# Redesigning a minibinder against a bacterial acylphosphatase

The surface this minibinder covered on bacterial acylphosphatase was made largely of loops, with an exposed tryptophan and a leucine set among charged side chains.

Target sequence: MKKHFKIKITGRVQGVWYRGSMQKKARQLGLSGFVRNETDGSVYAEAEGEEGKIKELVEWCRHGPELAKVEKVEVQEGAICEYMSFDILR

Starting binder, 85 residues: MSFYEYYKEDREEFLKLLEKARKKAKDPEEKIVLYFLYLKVQGDYAHAEKELVKHPEYLELVEDAKDDNSEEFKKFIERVRRRLQ

Folding the sequences together gives this model.
């Protein structure tokens, strides 16, 4: 069953290729949605797809790419938006 | 603290973090991104340009890692694209 999750990642997560690596991981998992940098220094994402795959993405988010220092990952279920791909938003 | 603020305060320490991260990374694309970031931080755009012209398949990857909106980085990308035409 398709699910939608909102994901907020806090820490040293901007400027470390977090969005690019997350896009790659999400696409590998067959997920749609987006990822963007937030003005408060966090990374915000939405992921849609199979719940087990979203859980895999969230577990990846807790570590991120090697330069990242992830301090917190917050997850909240949301409504289906029918995203067609997983994109980096600017 | 943004990535660029950390970089501005201690370039030597940041270069060490980059090298450590590059050696630890398992993903070949992450290694490439970190290598070009290392060259950028050193200010060695000539070396970075030479490597990208040899490996144009990396151009989109390097450009997509752009948390760097500096005019210097933008001009670097434009030079590489021009040489690949």
């Amino acid at each position: 069953m398709k699910k939608h999750f909102k994901i907020k990642i806090t820490g040293r997560v901007q400027g470390v290729w977090y969005r690019g690596s997350m896009q790659k991981k999400a696409r590998q998992l067959g997920l749609s949605g987006f990822v963007r940098n937030e003005t408060d220094g966090s990374v915000y994402a939405e992921a849609e797809g199979e719940e087990g795959k979203i859980k895999e993405l969230v577990e990846w988010c807790r570590h991120g790419p090697e330069l990242a220092k992830v301090e917190k990952v917050e997850v909240q279920e949301g409504a289906i938006c029918e995203y067609m791909s997983f994109d980096i938003l600017r | 603290m943004s990535f660029y603020e950390y970089y501005k305060e201690d370039r030597e320490e940041f270069l060490k973090l980059l090298e450590k991260a590059r050696k630890k990374a398992k993903d070949p694309e992450e290694k490439i991104v970190l290598y070009f970031l290392y060259l950028k931080v050193q200010g060695d755009y000539a070396h970075a340009e030479k490597e990208l012209v040899k490996h144009p398949e990396y151009l989109e990857l390097v450009e997509d890692a752009k948390d760097d909106n500096s005019e210097e980085f933008k001009k670097f990308i434009e030079r590489v694209r021009r040489r690949l035409q």

Nothing here was measured: the structures were predicted, and each effect reflects a computed assessment of the interface.

In the starting model, binder V33, L61 and A65 gathered around target W17, while binder L18 and L34 met target L67. Each mutant was built on the current lead, the best design up to that point, and compared with it.

## K to G at position 66

Changing K to G at position 66, in the binder's fourth helix, was predicted to tighten binding. The lysine had only grazed target R19 and R90, whereas glycine made a backbone hydrogen bond to R19. The binder also repositioned, bringing its Y6 against target R12. Removing a long, positive side chain near arginines may have eased the approach. This mutant became the current lead.

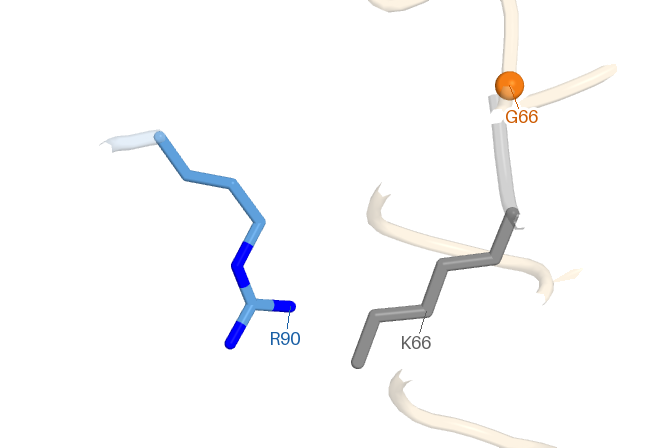
K to G at binder position 66 near target R90, with the old side chain in gray, the new one in orange and the target residue in blue. Only one of the repeated predictions is pictured each time, with dashes for its possible hydrogen bonds; only those that persist from model to model count as bonds in the text.

## E to A at position 30

Versus the current lead, E to A at position 30 bound worse in the prediction. Both side chains, in the second helix, rested against target W17, but alanine offers less surface, which may explain the drop. The salt bridge from binder K20 to target E66 also disappeared.

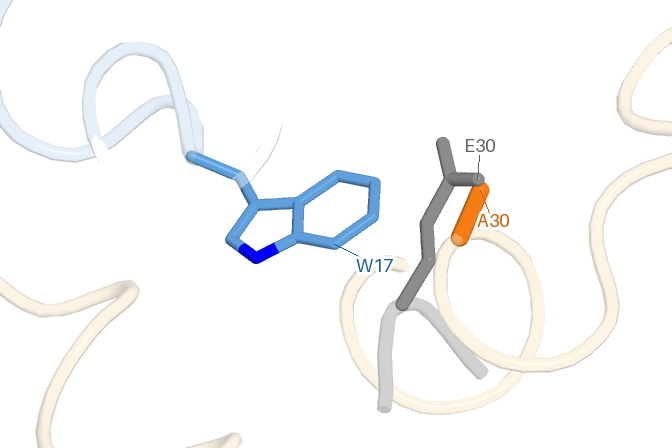
E to A at binder position 30, with target W17.

## D to E at position 64

Changing D to E at position 64 seemed to do little for predicted binding. This fourth-helix residue kept its contact with target I88 and its backbone hydrogen bond to R19. The longer glutamate traded a salt bridge with target R90 for one with R19, and added hydrogen bonds to W17 and the G20 backbone. Losses elsewhere may have offset those gains, and the change was set aside.

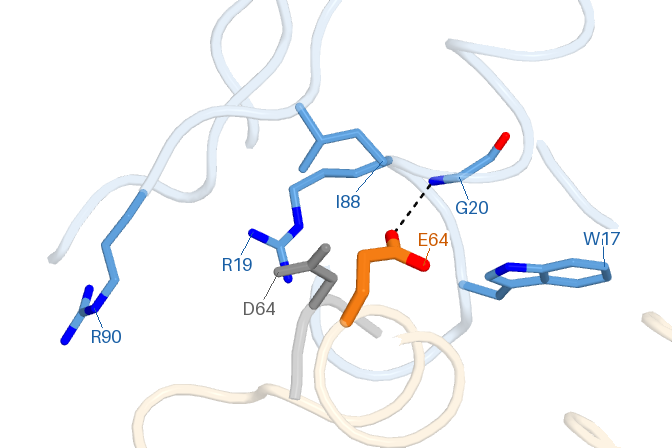
D to E at binder position 64, with target W17, R19, G20, I88 and R90.

## L to Y at position 17, D to L at 68 and N to L at 69

The binder bearing L to Y at position 17, D to L at 68 and N to L at 69 fell far below the current lead in predicted binding, and could not be placed reliably. Binder L17, in the first helix, had only brushed target E66 and L67. In a binder loop, D68 had paired with target R19, while N69 hydrogen-bonded to Q14 and the E38 backbone. Leucine side chains can do neither job, though no single change could be blamed.

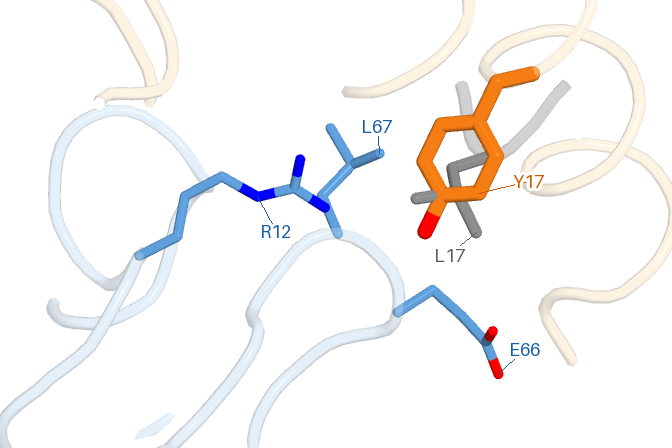
L to Y at binder position 17, with target R12, E66 and L67.

## G to D at position 66

For G to D at position 66, predicted binding stayed about level. Aspartate found no lasting partner and gave up glycine's backbone hydrogen bond to target R19, while binder E30 gained contact with target E66. Glycine was apparently not essential, but it stayed in the current lead.

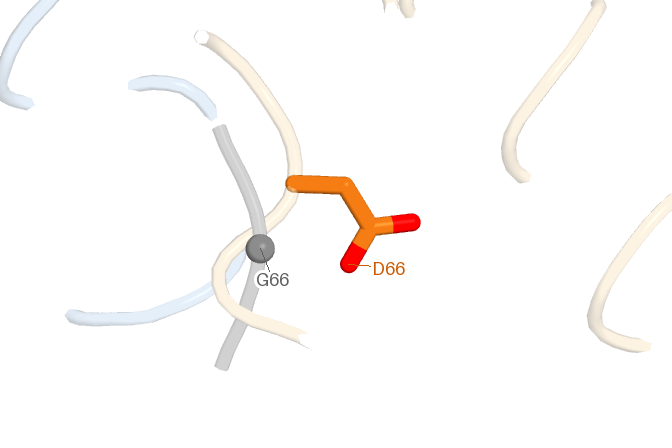
G to D at binder position 66, with no target residue close enough to draw.

## G to Q at position 66

Putting G to Q at position 66 into the binder was expected to weaken binding. Glutamine just skimmed target G15, and the backbone hydrogen bond to R19 was lost. Since aspartate had lost that bond without penalty, length looked the likelier cause: glycine and aspartate both fared better here than glutamine or lysine.

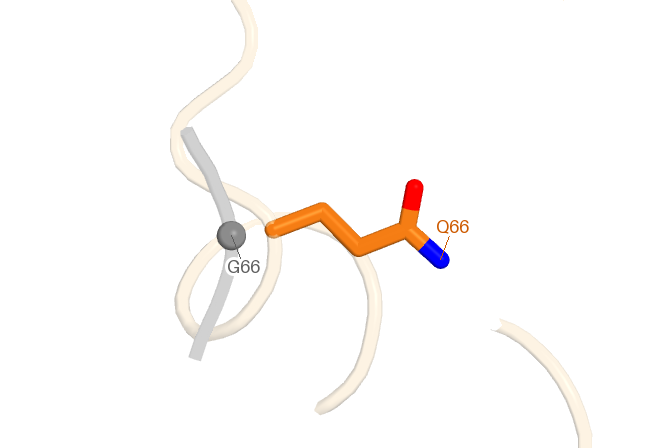
G to Q at binder position 66, with no target residue near enough to show.

## L to R at position 37

Against the current lead, L to R at position 37 was modelled as binding worse. This second-helix leucine had made only glancing contact with target G15 and L67. Arginine hydrogen-bonded to the G15 backbone, but the binder moved and lost contacts from its K20 and A21 to target E66. The new bond perhaps could not repay the loss of a nonpolar side chain.

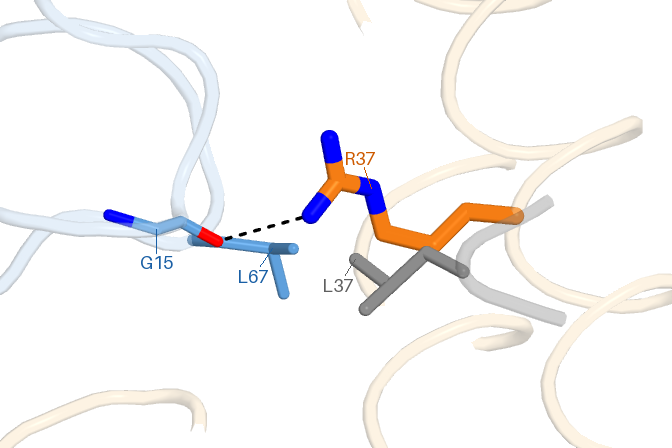
L to R at binder position 37, with target G15 and L67.

## V to T at position 33

Changing V to T at position 33 appeared to hurt predicted binding. Like valine, threonine sat against target W17 from the second helix. The two are similar in shape, but threonine replaces a methyl with a hydroxyl, probably a poorer match for the tryptophan ring.

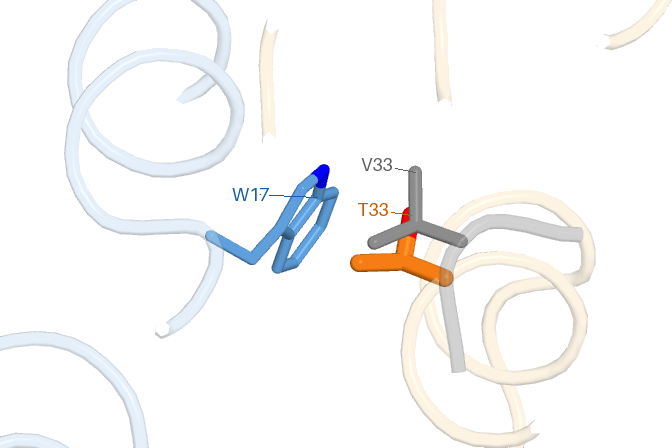
V to T at binder position 33, with target W17.

## Y to L at position 6

The mutant carrying Y to L at position 6 was predicted to perform much like the current lead. Tyrosine, in the first helix, had leaned on target R12, which leucine scarcely reached. New contacts, including binder A21 with target L67, may have compensated. The change was not kept.

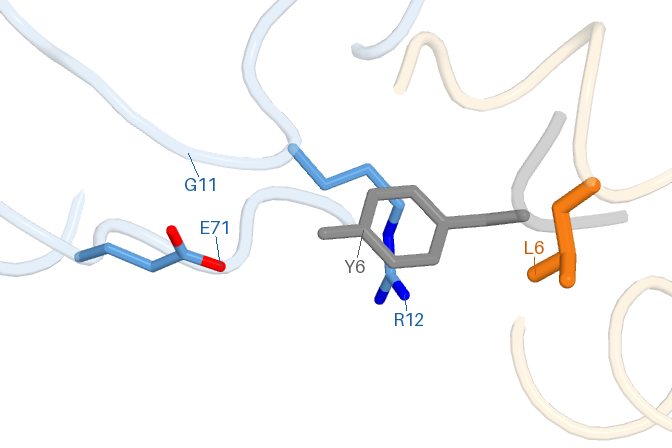
Y to L at binder position 6, with target G11, R12 and E71.

## K to P at position 24, L to N at 34 and D to S at 68

With K to P at position 24, L to N at 34 and D to S at 68, predicted binding dropped sharply, and no trustworthy arrangement emerged. Binder K24 and D68 had formed salt bridges with target E66 and R19, respectively, and binder L34 had lightly touched target L67. The changes removed both charges, put proline in the first helix and made a nonpolar site in the second polar. Any of these could have contributed.

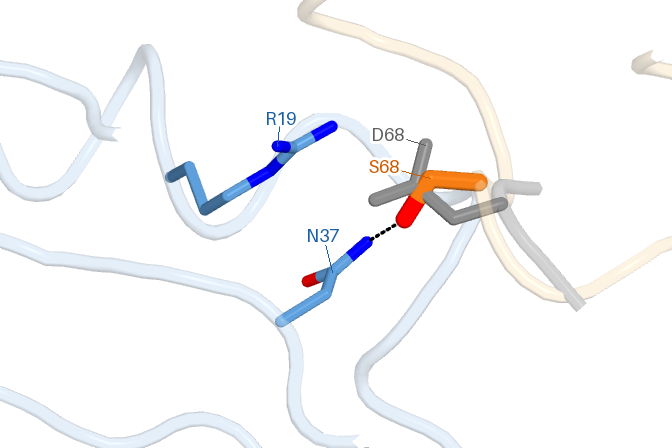
D to S at binder position 68, with target R19 and N37.

## E to K at position 29, D to E at 64 and R to E at 81

Adding E to K at position 29, D to E at 64 and R to E at 81 was expected to make binding far weaker, and left the binder's placement uncertain. Binder E29, in the second helix, had touched target W17 and paired with target K24, so lysine there risked repulsion. Binder R81, in the fifth helix, had sat near the like-charged target R90, which D64 paired with. Because the change at 64 was neutral alone, suspicion fell on the charge reversals or on the combination.

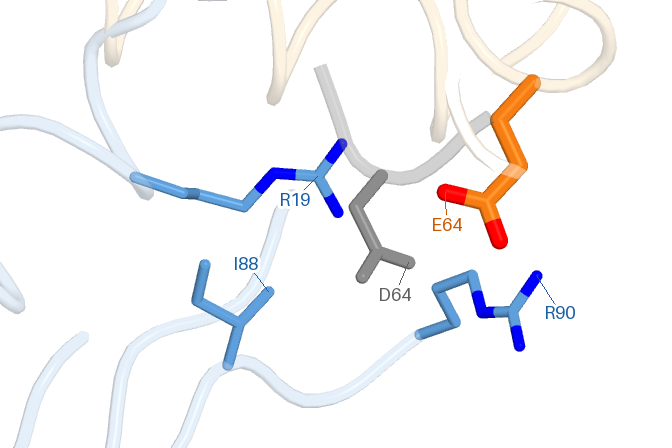
D to E at binder position 64, with the mutant laid onto the earlier design's pose beside target R19, I88 and R90.

## L to R at position 18

Compared with the current lead, L to R at position 18 bound about equally well in the model. The first-helix leucine had nestled against target L67, while arginine hardly met it. That nonpolar contact seemed dispensable, though leucine was retained.

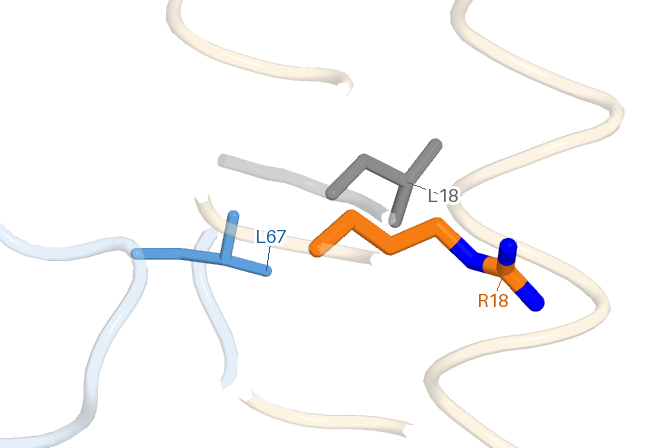
L to R at binder position 18, with target L67.

## D to T at position 27

Changing D to T at position 27 seemed to help predicted binding greatly. Aspartate, in the loop between the first two helices, had formed a salt bridge with target K24, yet threonine held no consistent target contact. Elsewhere, binder F14 settled against target R12 and V16, and binder E60 against target R90. The loop may have influenced how the helices sat, but the contacts did not fully explain the gain. This mutant became the current lead.

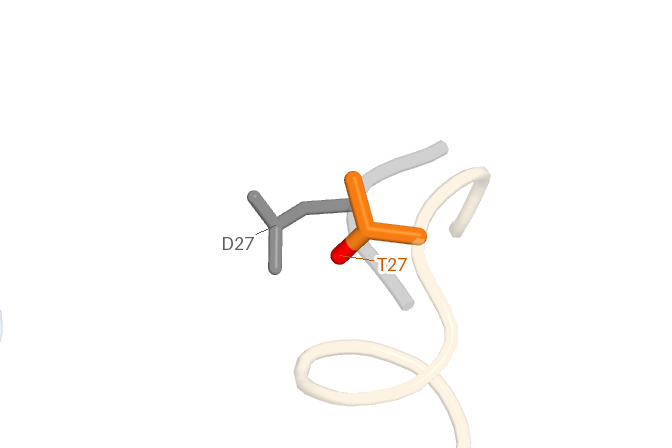
D to T at binder position 27, with the old binder laid onto the new pose and no target residue close enough to draw.

## V to I at position 33

The binder with V to I at position 33 badly underperformed the current lead in the prediction. Isoleucine still touched target W17, but backbone hydrogen bonds from binder A65 to target V16 and from binder D67 to target G15 vanished. The extra carbon may have wedged the backbones apart. Together with threonine's result, this suggested a site sensitive to both size and polarity.

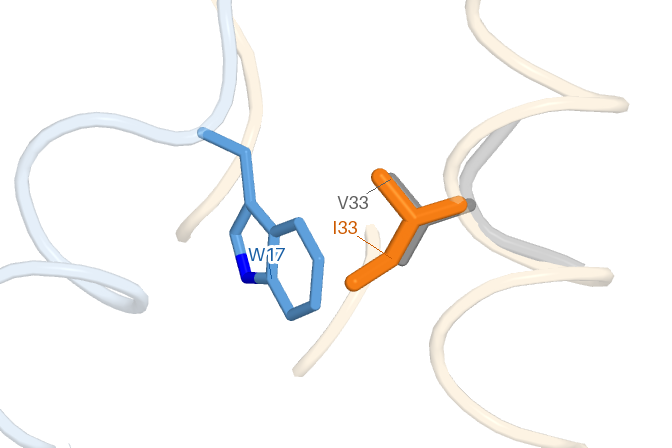
V to I at binder position 33, with target W17.

## L to S at position 37

For L to S at position 37, predicted binding went steeply down. Serine lost even leucine's faint contact with target G15 and L67, and binder F14 and A65 both lost their hold on target V16. With arginine also faring poorly, leucine plausibly served as nonpolar support for the surrounding interface.

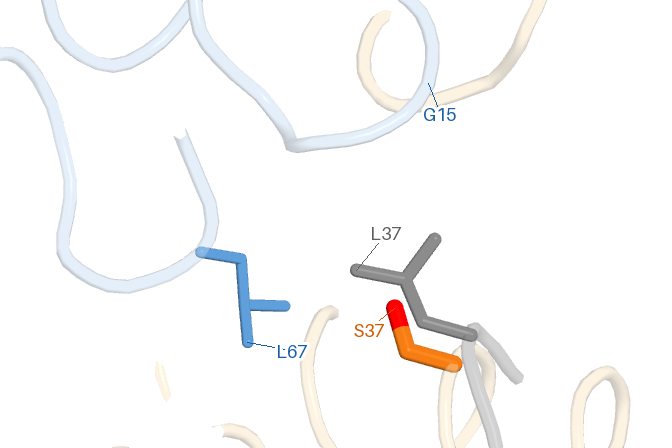
L to S at binder position 37, with target G15 and L67.

## F to I at position 3, L to F at 34 and D to E at 64

Adding F to I at position 3, L to F at 34 and D to E at 64 was predicted to tighten binding. Isoleucine gave up the first-helix contact with target R12. At 34, where leucine had barely reached target L67, phenylalanine lay against both L67 and W17. Glutamate again hydrogen-bonded to target W17 and the G20 backbone, giving up the salt bridge to R90. The larger ring at 34 was an appealing explanation, but it was never tested alone. All three changes were kept.

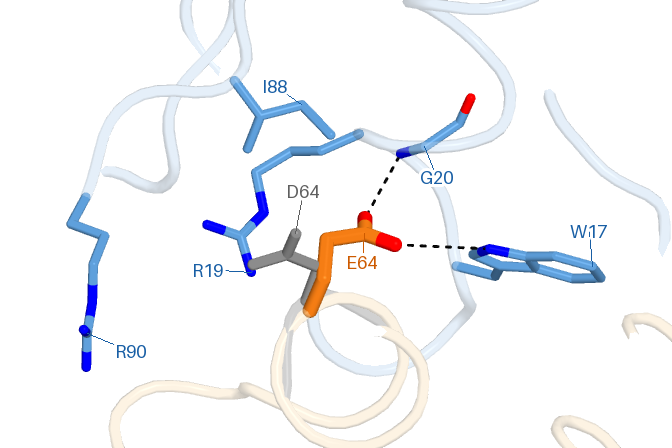
D to E at binder position 64, with target W17, R19, G20, I88 and R90.

## The final design

That mutant was the best overall, with a confidently modelled interface and far better predicted binding than the start. It carried F to I at position 3, D to T at 27, L to F at 34, D to E at 64 and K to G at 66.

Final sequence: MSIYEYYKEDREEFLKLLEKARKKAKTPEEKIVFYFLYLKVQGDYAHAEKELVKHPEYLELVEEAGDDNSEEFKKFIERVRRRLQ

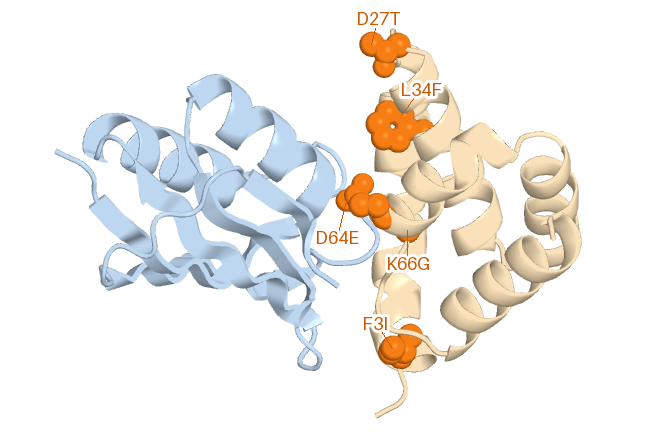
The final complex, with the target in pale blue, the binder in pale orange and side chains that differ from the start as orange spheres.

## What this target wants from a binder

The predictions favored a close fit around target W17, supplied by binder E29, E30, V33, F34, L61 and A65. Valine suited position 33 best of those tried, and glutamate beat alanine at 30. Binder F14, L18 and F34 covered target L67, with leucine preferred nearby at 37.

Polar contacts completed the modelled interface. The backbones of binder A65 and D67 bonded to the target's G15 to W17 stretch, binder N69 reached target Q14 and E38, and acidic binder residues at 10, 13 and 63 paired with target R12 and R90. The models favored a short residue at binder position 66 and threonine over aspartate at 27, while tolerating the changes tried at 6 and 18.

They argued against extra bulk or polarity at 33, polar residues at 37 and long side chains at 66. Replacing binder D68 or reversing the charge of E29 also looked risky, although those changes were only seen in combination with others.